# Designing a minibinder against a 4VR domain protein

The target was a 4-vinyl reductase (4VR) domain-containing protein from Methanosarcinales.

Target sequence: MNSIKTIDEALFIKFDDDNADITISGVPVIVMSKETFGSLHKGVIDALGKGARPMFYTSGYNGGKKSAPVVIRQWECETTDEIISATIQQFTRYGWLLLKDIKLSDDQREITCTVIKSVEAMTHTGKSDTPICYFLEGFMCGYMEVVFNKKDMVCEEVSCQAMGDDVCRFVIKPKFWEE

Starting binder: MTEEEAEKMLRRIDEKFEEAMAELETEEDEVIEMLKGKGASESLLEIVREYYGMFMGQAARLYAQARAEVLEKAA

The predicted pose of the binder on its target:
């Protein structure tokens, strides 16, 4: 079947008050304000300095690797274009970001994701001297490895709204050798 | 590809690999020592080691592939 589910068909919320459980399409979730997330995020960065990125990136990478197959299955995607469409809708509905563009380079070695309204950037207090969307860096890497069937990729945020840039841009490519 | 050309390429590949590994090891050491100075638990240090270990593993696999490709073209 070539049709994709609508967002309401793919994503529905269930409440189980007896167990304090909330699920979206069978996936357990919690509800947290963006302000609370921002406080936690900045608290980790302030406490760990350079150690914050490995913490967020590693968790994000594992999350992205696990999430992409779930999105593909839940939305019944058959093509890469369908996966991208589902991804845009789901990330927007979850409030994490607005995904403006995903590009695979002609030589198929580099994936670029352009984002605005990243929860990490928008909840950051003050202006940062460096990119700070560490969780999304890892998440995009793990997620897009699945979507594009790549491995051994590294993601770096090369522009960030927390720095005053117009967008957050994530570049995903092999770190070591670019022939 | 001549034997001389292959040898030059292999030396360059080896050099770039050593540079990449040295950069990762240096950065890992700096982060680990800073976190130890803050009293970080061993489980936190292990997360950092896994992070850098992943990138070092990726570099090693790409390095092996790059050398194999040069050797194949030289045969």
């Amino acid at each position: 079947m070539n049709s994709i589910k609508t967002i309401d068909e793919a994503l529905f919320i269930k409440f189980d008050d007896d167990n304090a459980d909330i699920t979206i399409s069978g996936v357990p979730v919690i509800v947290m304000s963006k302000e609370t997330f921002g406080s936690l995020h900045k608290g980790v960065i302030d406490a760990l300095g350079k150690g914050a990125r490995p913490m967020f990136y590693t968790s994000g990478y594992n999350g992205g690797k696990k999430s992409a197959p779930v999105v593909i299955r839940q939305w019944e995607c058959e093509t890469t274009d369908e996966i991208i469409s589902a991804t845009i809708q789901q990330f927007t509905r979850y409030g994490w970001l607005l995904l403006k563009d995903i590009k695979l380079s002609d030589d198929q070695r580099e994936i670029t994701c352009t984002v605005i309204k990243s929860v990490e950037a928008m909840t950051h207090t003050g202006k940062s001297d460096t990119p700070i969307c560490y969780f999304l860096e890892g998440f995009m890497c793990g997620y897009m490895e699945v979507v594009f069937n790549k491995k051994d990729m590294v993601c770096e945020e090369v522009s960030c709204q927390a720095m005053g840039d117009d967008v957050c841009r994530f570049v995903i490519k092999p770190k070591f050798w670019e022939e | 590809m001549t034997e001389e050309e292959a040898e030059k390429m292999l030396r360059r590949i080896d050099e770039k690999f050593e540079e990449a590994m040295a950069e990762l090891e240096t950065e890992e050491d700096e982060v680990i020592e800073m976190l130890k100075g803050k009293g970080a638990s061993e489980s936190l240090l292990e997360i950092v080691r896994e992070y850098y270990g992943m990138f070092m593993g990726q570099a090693a696999r790409l390095y092996a592939q790059a050398r194999a490709e040069v050797l194949e073209k030289a045969a």

All structures and binding outcomes here are computed predictions, and none has been measured.

## From the target's Asp152 to its Lys50

The first step was R12K/A20S/Q58K. Binder Arg12 had no stable contact, Ala20 grazed target Phe176, and Gln58 lay against target Asp152. Affinity was predicted to rise, and this became the template. Ser20 settled against Phe176, while Lys58 added a salt bridge to target Glu145 and a hydrogen bond to the Met153 backbone. Lysine plausibly suited this acidic patch, although its contribution was not isolated.

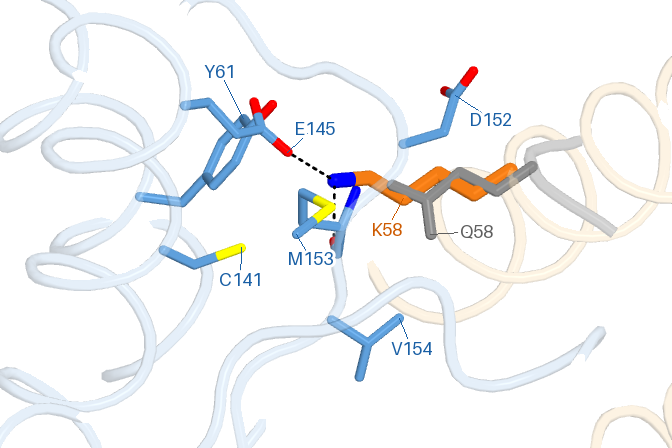
Q58K (old side chain gray, new orange) beside target Glu145, Asp152 and Met153 (blue). Each close-up shows one of several predicted models, with close polar atoms joined by dashes; the description keeps to bonds found in a majority of the models.

Next came K38Q/Y51K/L62F. Lys38 brushed target Ala47, Tyr51 rested on target Pro54 and Tyr57, and Leu62 touched target Asp152, Pro174 and Phe176. The variant was modelled as a far looser binder and dropped. It could not be placed reliably; exchanging a well-packed aromatic ring for a charge at 51 is one plausible cause.

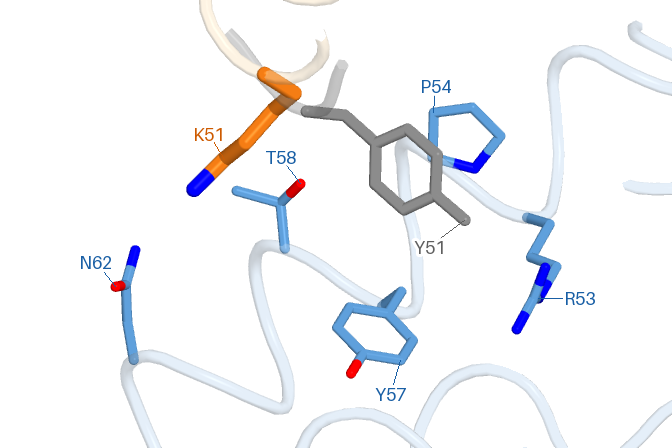
Y51K, laid onto the earlier design's pose, near target Pro54 and Tyr57.

M34E/I47F changed the methionine against target Lys50 and the isoleucine against target Met55. Binding was expected to strengthen, and both mutations entered the template. Glu34 hydrogen-bonded to the Lys50 backbone, Phe47 spread across target Pro54, Met55 and Thr58, and binder Glu27 paired with target Arg53. Broader nonpolar coverage and acids near basic residues could both have helped.

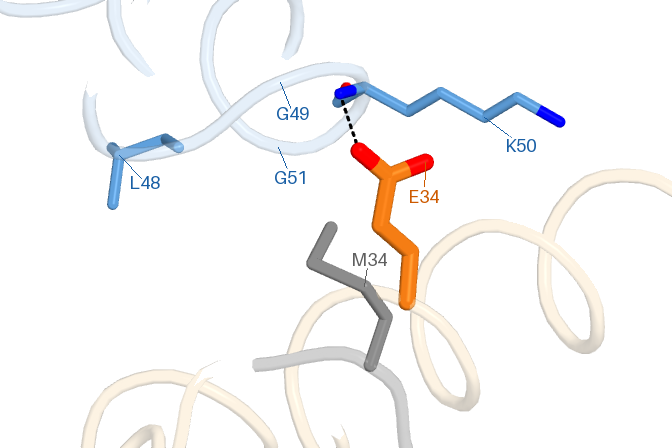
M34E beside target Gly49, Lys50 and Gly51.

V31F/F47W enlarged that phenylalanine along with Val31, which leaned on target Lys50. Applied to the template, the pair heavily disfavored predicted binding and was discarded. No dependable pose emerged, perhaps because one or both rings were too bulky.

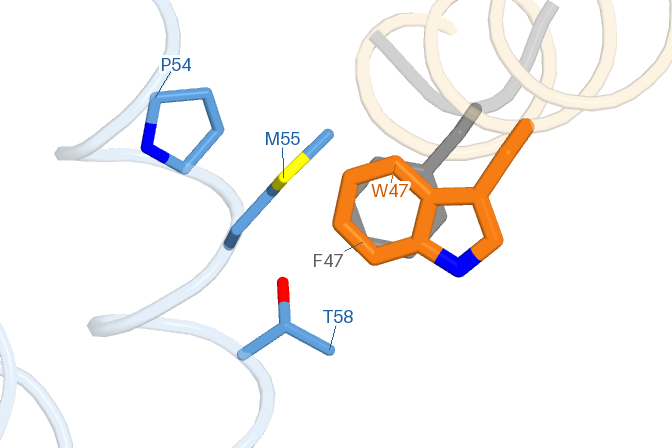
F47W with target Pro54, Met55 and Thr58.

F17L/F55G removed the binder rings touching target Phe176 (from 17) and target Tyr57 and Val154 (from 55). The variant was a worse predicted binder, so the template stood. Neither replacement kept a steady contact, and the Lys58 salt bridge disappeared. Lost packing probably mattered, and glycine may also have loosened the second helix.

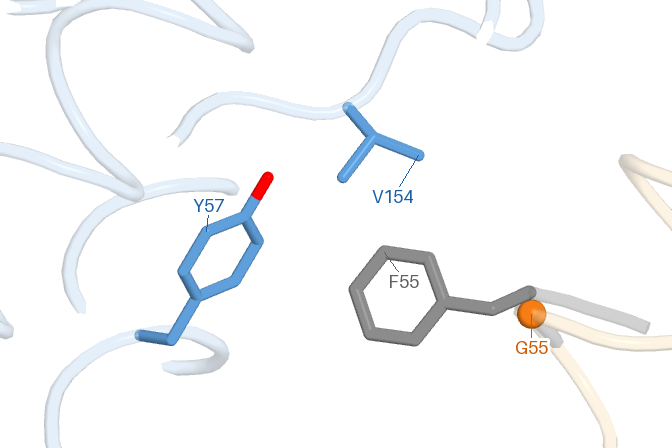
F55G near target Tyr57 and Val154.

## Around the target's Phe176 and Lys50

I13L altered a first-helix residue that contacted target Phe176 and Trp177. Computed affinity was essentially unchanged, and the template kept isoleucine. Leucine touched only Phe176, suggesting that the Trp177 contact contributed little from here.

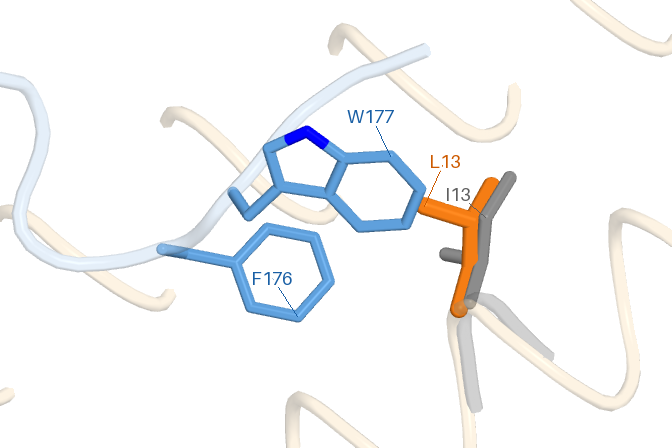
I13L beside target Phe176 and Trp177.

E34K/L44A/A66P replaced the glutamate on target Lys50, a leucine skimming target Leu48 and Met55, and an alanine just reaching target Phe176. The result was predicted to bind much more loosely and was set aside. With no reliable pose, the suspects included charge repulsion from Lys50, lost packing at 44 and a proline disrupting the second helix.

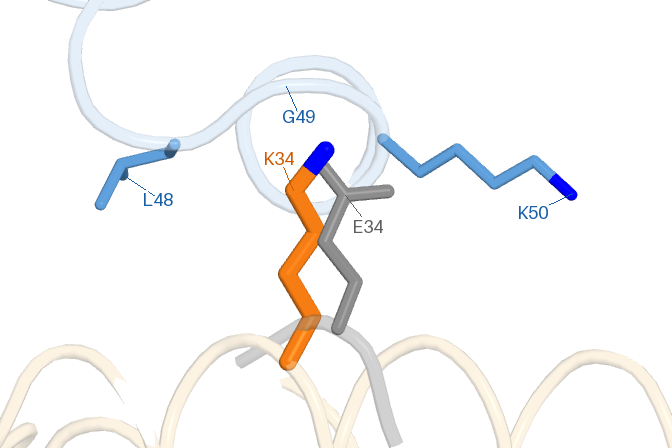
E34K with target Leu48, Gly49 and Lys50.

I13A trimmed the isoleucine against target Phe176 and Trp177. Binding was expected to be neither stronger nor weaker, and the template stayed. Alanine hardly reached Phe176, so position 13 apparently carried little of the interface.

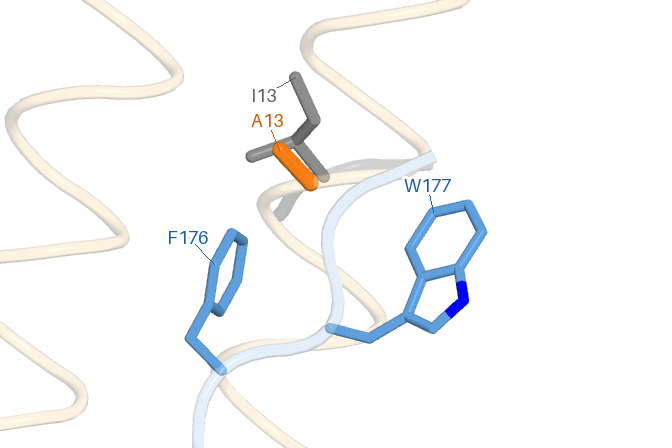
I13A near target Phe176 and Trp177.

E34K/L44N again changed the glutamate on target Lys50 and the leucine near target Leu48 and Met55. The pair strongly disfavored modelled binding and was not kept. Again the pose was unresolved, this time without any proline. Lysine facing lysine was an obvious concern, but both variants also lost Leu44, which may support the binder's own fold.

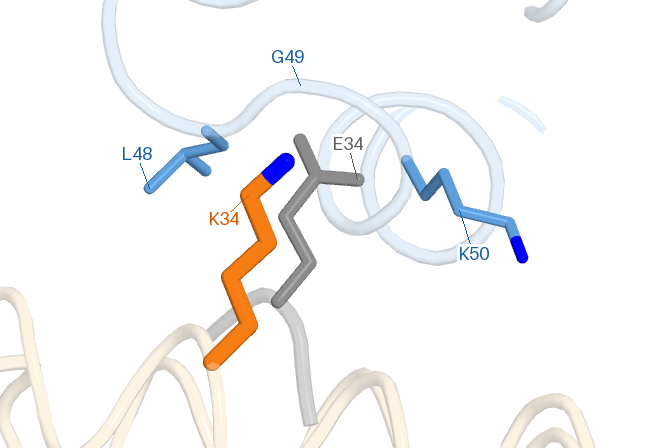
E34K next to target Gly49 and Lys50.

Y63R replaced a second-helix tyrosine lying against target Phe176. This variant was a better predicted binder and became the template. Arg63 only grazed Phe176, while binder Ser20 picked up target Lys175 and binder Leu62 reached target Trp177. The target's tail may have resettled favorably, but the arginine's own contacts did not explain the gain.

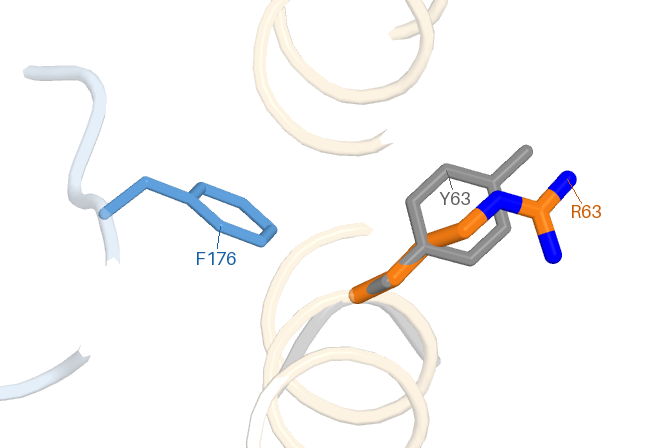
Y63R beside target Phe176.

## The target's Met55 patch and C-terminal tail

F47H/F55L exchanged the rings on target Pro54, Met55 and Thr58 (from 47) and target Tyr57 and Val154 (from 55). Predicted affinity held about level, and the template was retained. His47 kept Met55 and Leu55 kept Val154, while binder Leu44 and Met54 gained contacts that may have compensated. Neither position seemed to demand phenylalanine.

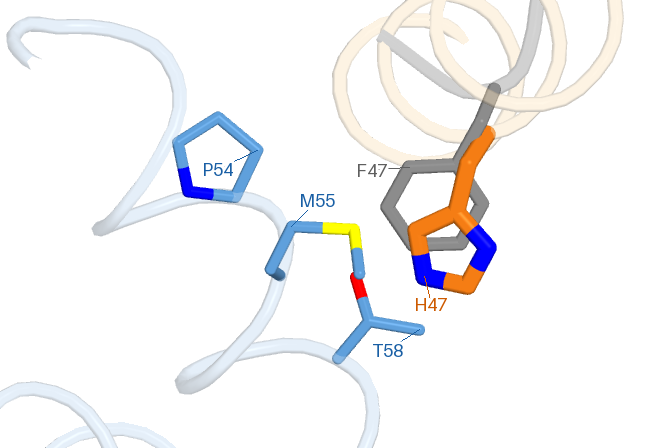
F47H with target Pro54, Met55 and Thr58.

In E23K/K38A, the outgoing Glu23 lightly touched target Lys175, and Lys38 lay across target Ala47 and Leu48. The variant was modelled as about as tight a binder as the template and was not adopted. Lys23 contacted target Trp177, Glu178 and Glu179, hydrogen-bonding to the Glu178 backbone, whereas Ala38 lost its hold. A gain at the acidic tail may have offset that loss.

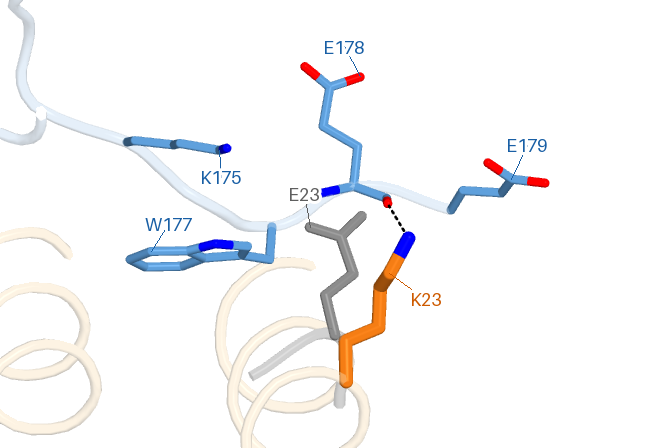
E23K beside target Lys175, Trp177, Glu178 and Glu179.

V31E/A59M changed the valine against target Lys50 and the alanine against target Lys175. Binding was expected to weaken sharply, and both were rejected. Glu31 hydrogen-bonded to the target's Gly51 backbone, but binder Glu30 lost its salt bridge to Lys50. Met59 scarcely touched target Phe176, and binder Ser20 and Leu24 left Lys175. Either competition between neighboring acids or crowding of the tail could have been responsible.

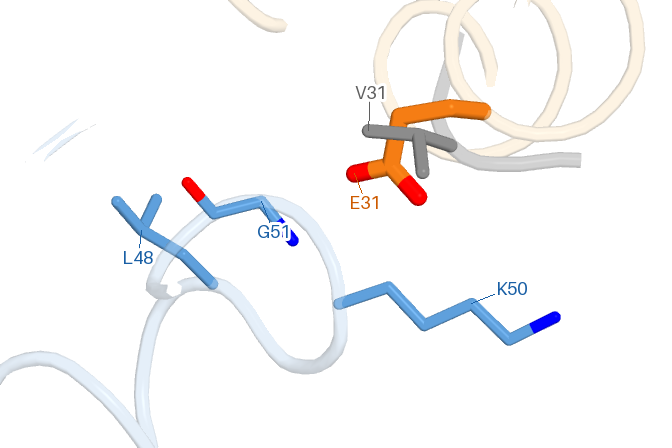
V31E with target Leu48, Lys50 and Gly51.

A59P changed that same alanine against target Lys175 on its own. It greatly disfavored computed binding, and the template kept alanine. No trustworthy pose was found. Proline lacks the backbone amide hydrogen that a helix needs, so it probably distorted the second helix.

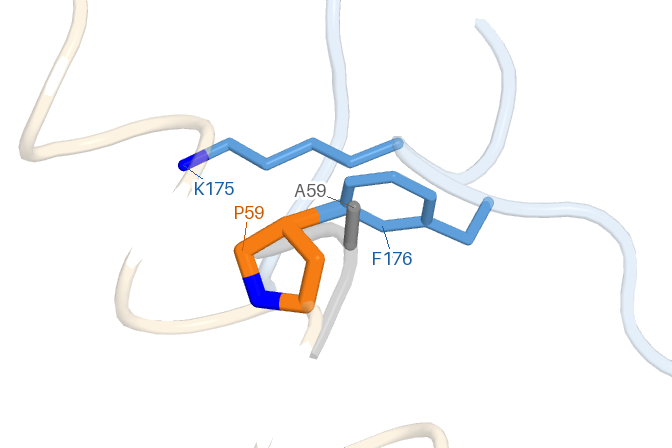
A59P near target Lys175 and Phe176.

V48H replaced a second-helix valine that had no persistent target contact. The variant was predicted to bind about as well as the template, which stayed. His48 touched target Gly51, Pro54 and Met55 and hydrogen-bonded to the Gly51 backbone. However, binder Leu35 left Gly51 and the Lys58 salt bridge vanished, perhaps cancelling any benefit.

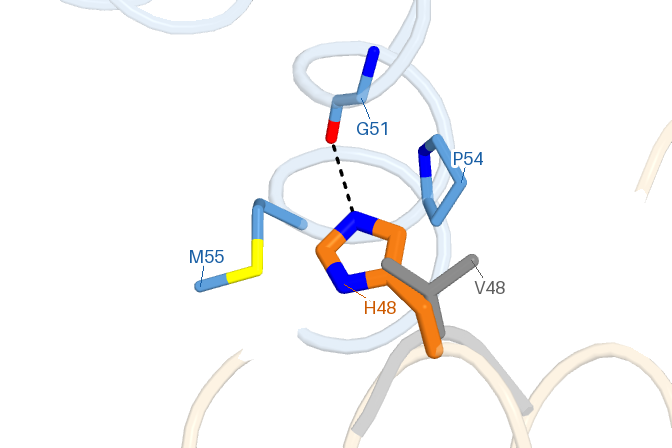
V48H beside target Gly51, Pro54 and Met55.

K16L/R61N changed a lysine resting on target Phe176 and an arginine salt-bridged to target Asp152. Predicted affinity rose, and the pair was carried forward. Leu16 stayed on Phe176, and Asn61 hydrogen-bonded to Asp152. Binder Ser20 now touched Phe176 and hydrogen-bonded to the target's Trp177 backbone, while binder Phe17 lost Phe176. Leucine may have been the better partner for that ring, although the two mutations were not separated.

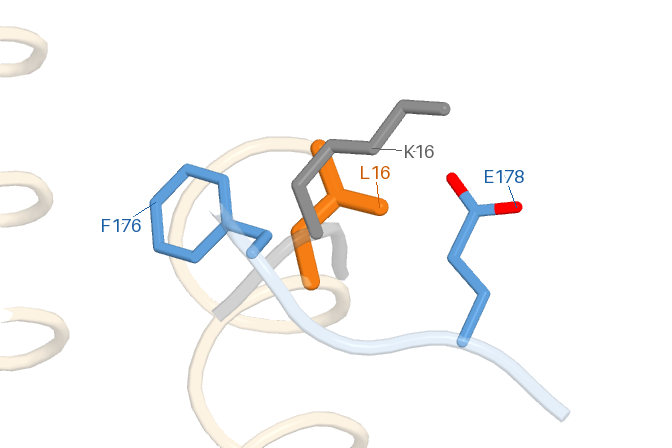
K16L with target Phe176 and Glu178.

## What the target wants from a binder

The best design carried R12K/K16L/A20S/M34E/I47F/Q58K/R61N/Y63R. Its interface was modelled with confidence, and its predicted binding was far better than at the start.

Final binder: MTEEEAEKMLRKIDELFEESMAELETEEDEVIEELKGKGASESLLEFVREYYGMFMGKAANLRAQARAEVLEKAA

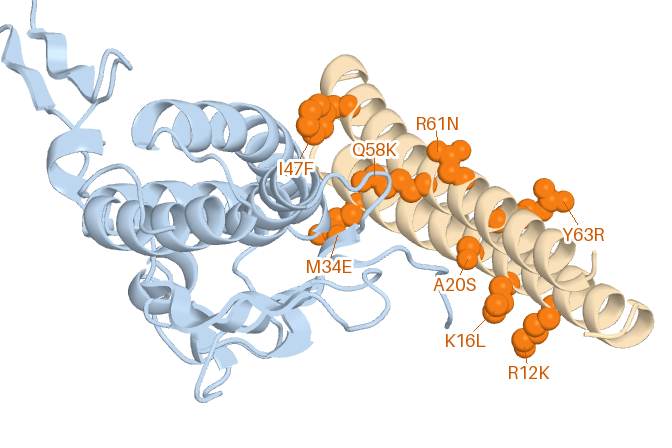
The final complex, with the target pale blue, the binder pale orange and side chains differing from the start as orange spheres.

The predictions favored a nonpolar center, with binder Phe47, Tyr51 and Phe55 covering target Pro54, Met55, Tyr57, Thr58 and Val154. Histidine at 47 with leucine at 55 was tolerated. Around target Lys50, they favored acids at binder positions 30 and 34 with a compact valine at 31. The target's acidic Glu145 and Asp152 patch suited lysine at 58 and a hydrogen-bond donor at 61.

At the target's tail, the favored binder had leucines at 16 and 62, small residues at 20 and 59, and arginine rather than tyrosine at 63, all around Phe176 and Trp177. Position 13 was forgiving.

The clearest thing to avoid was proline at binder position 59. Other warnings came only from combined mutations, and included phenylalanine or glutamate at 31, lysine at 34 or 51, loss of Leu44, tryptophan at 47, glycine at 55 and methionine at 59. Extra contacts alone did not ensure better predicted binding, particularly when existing ones were lost along the way.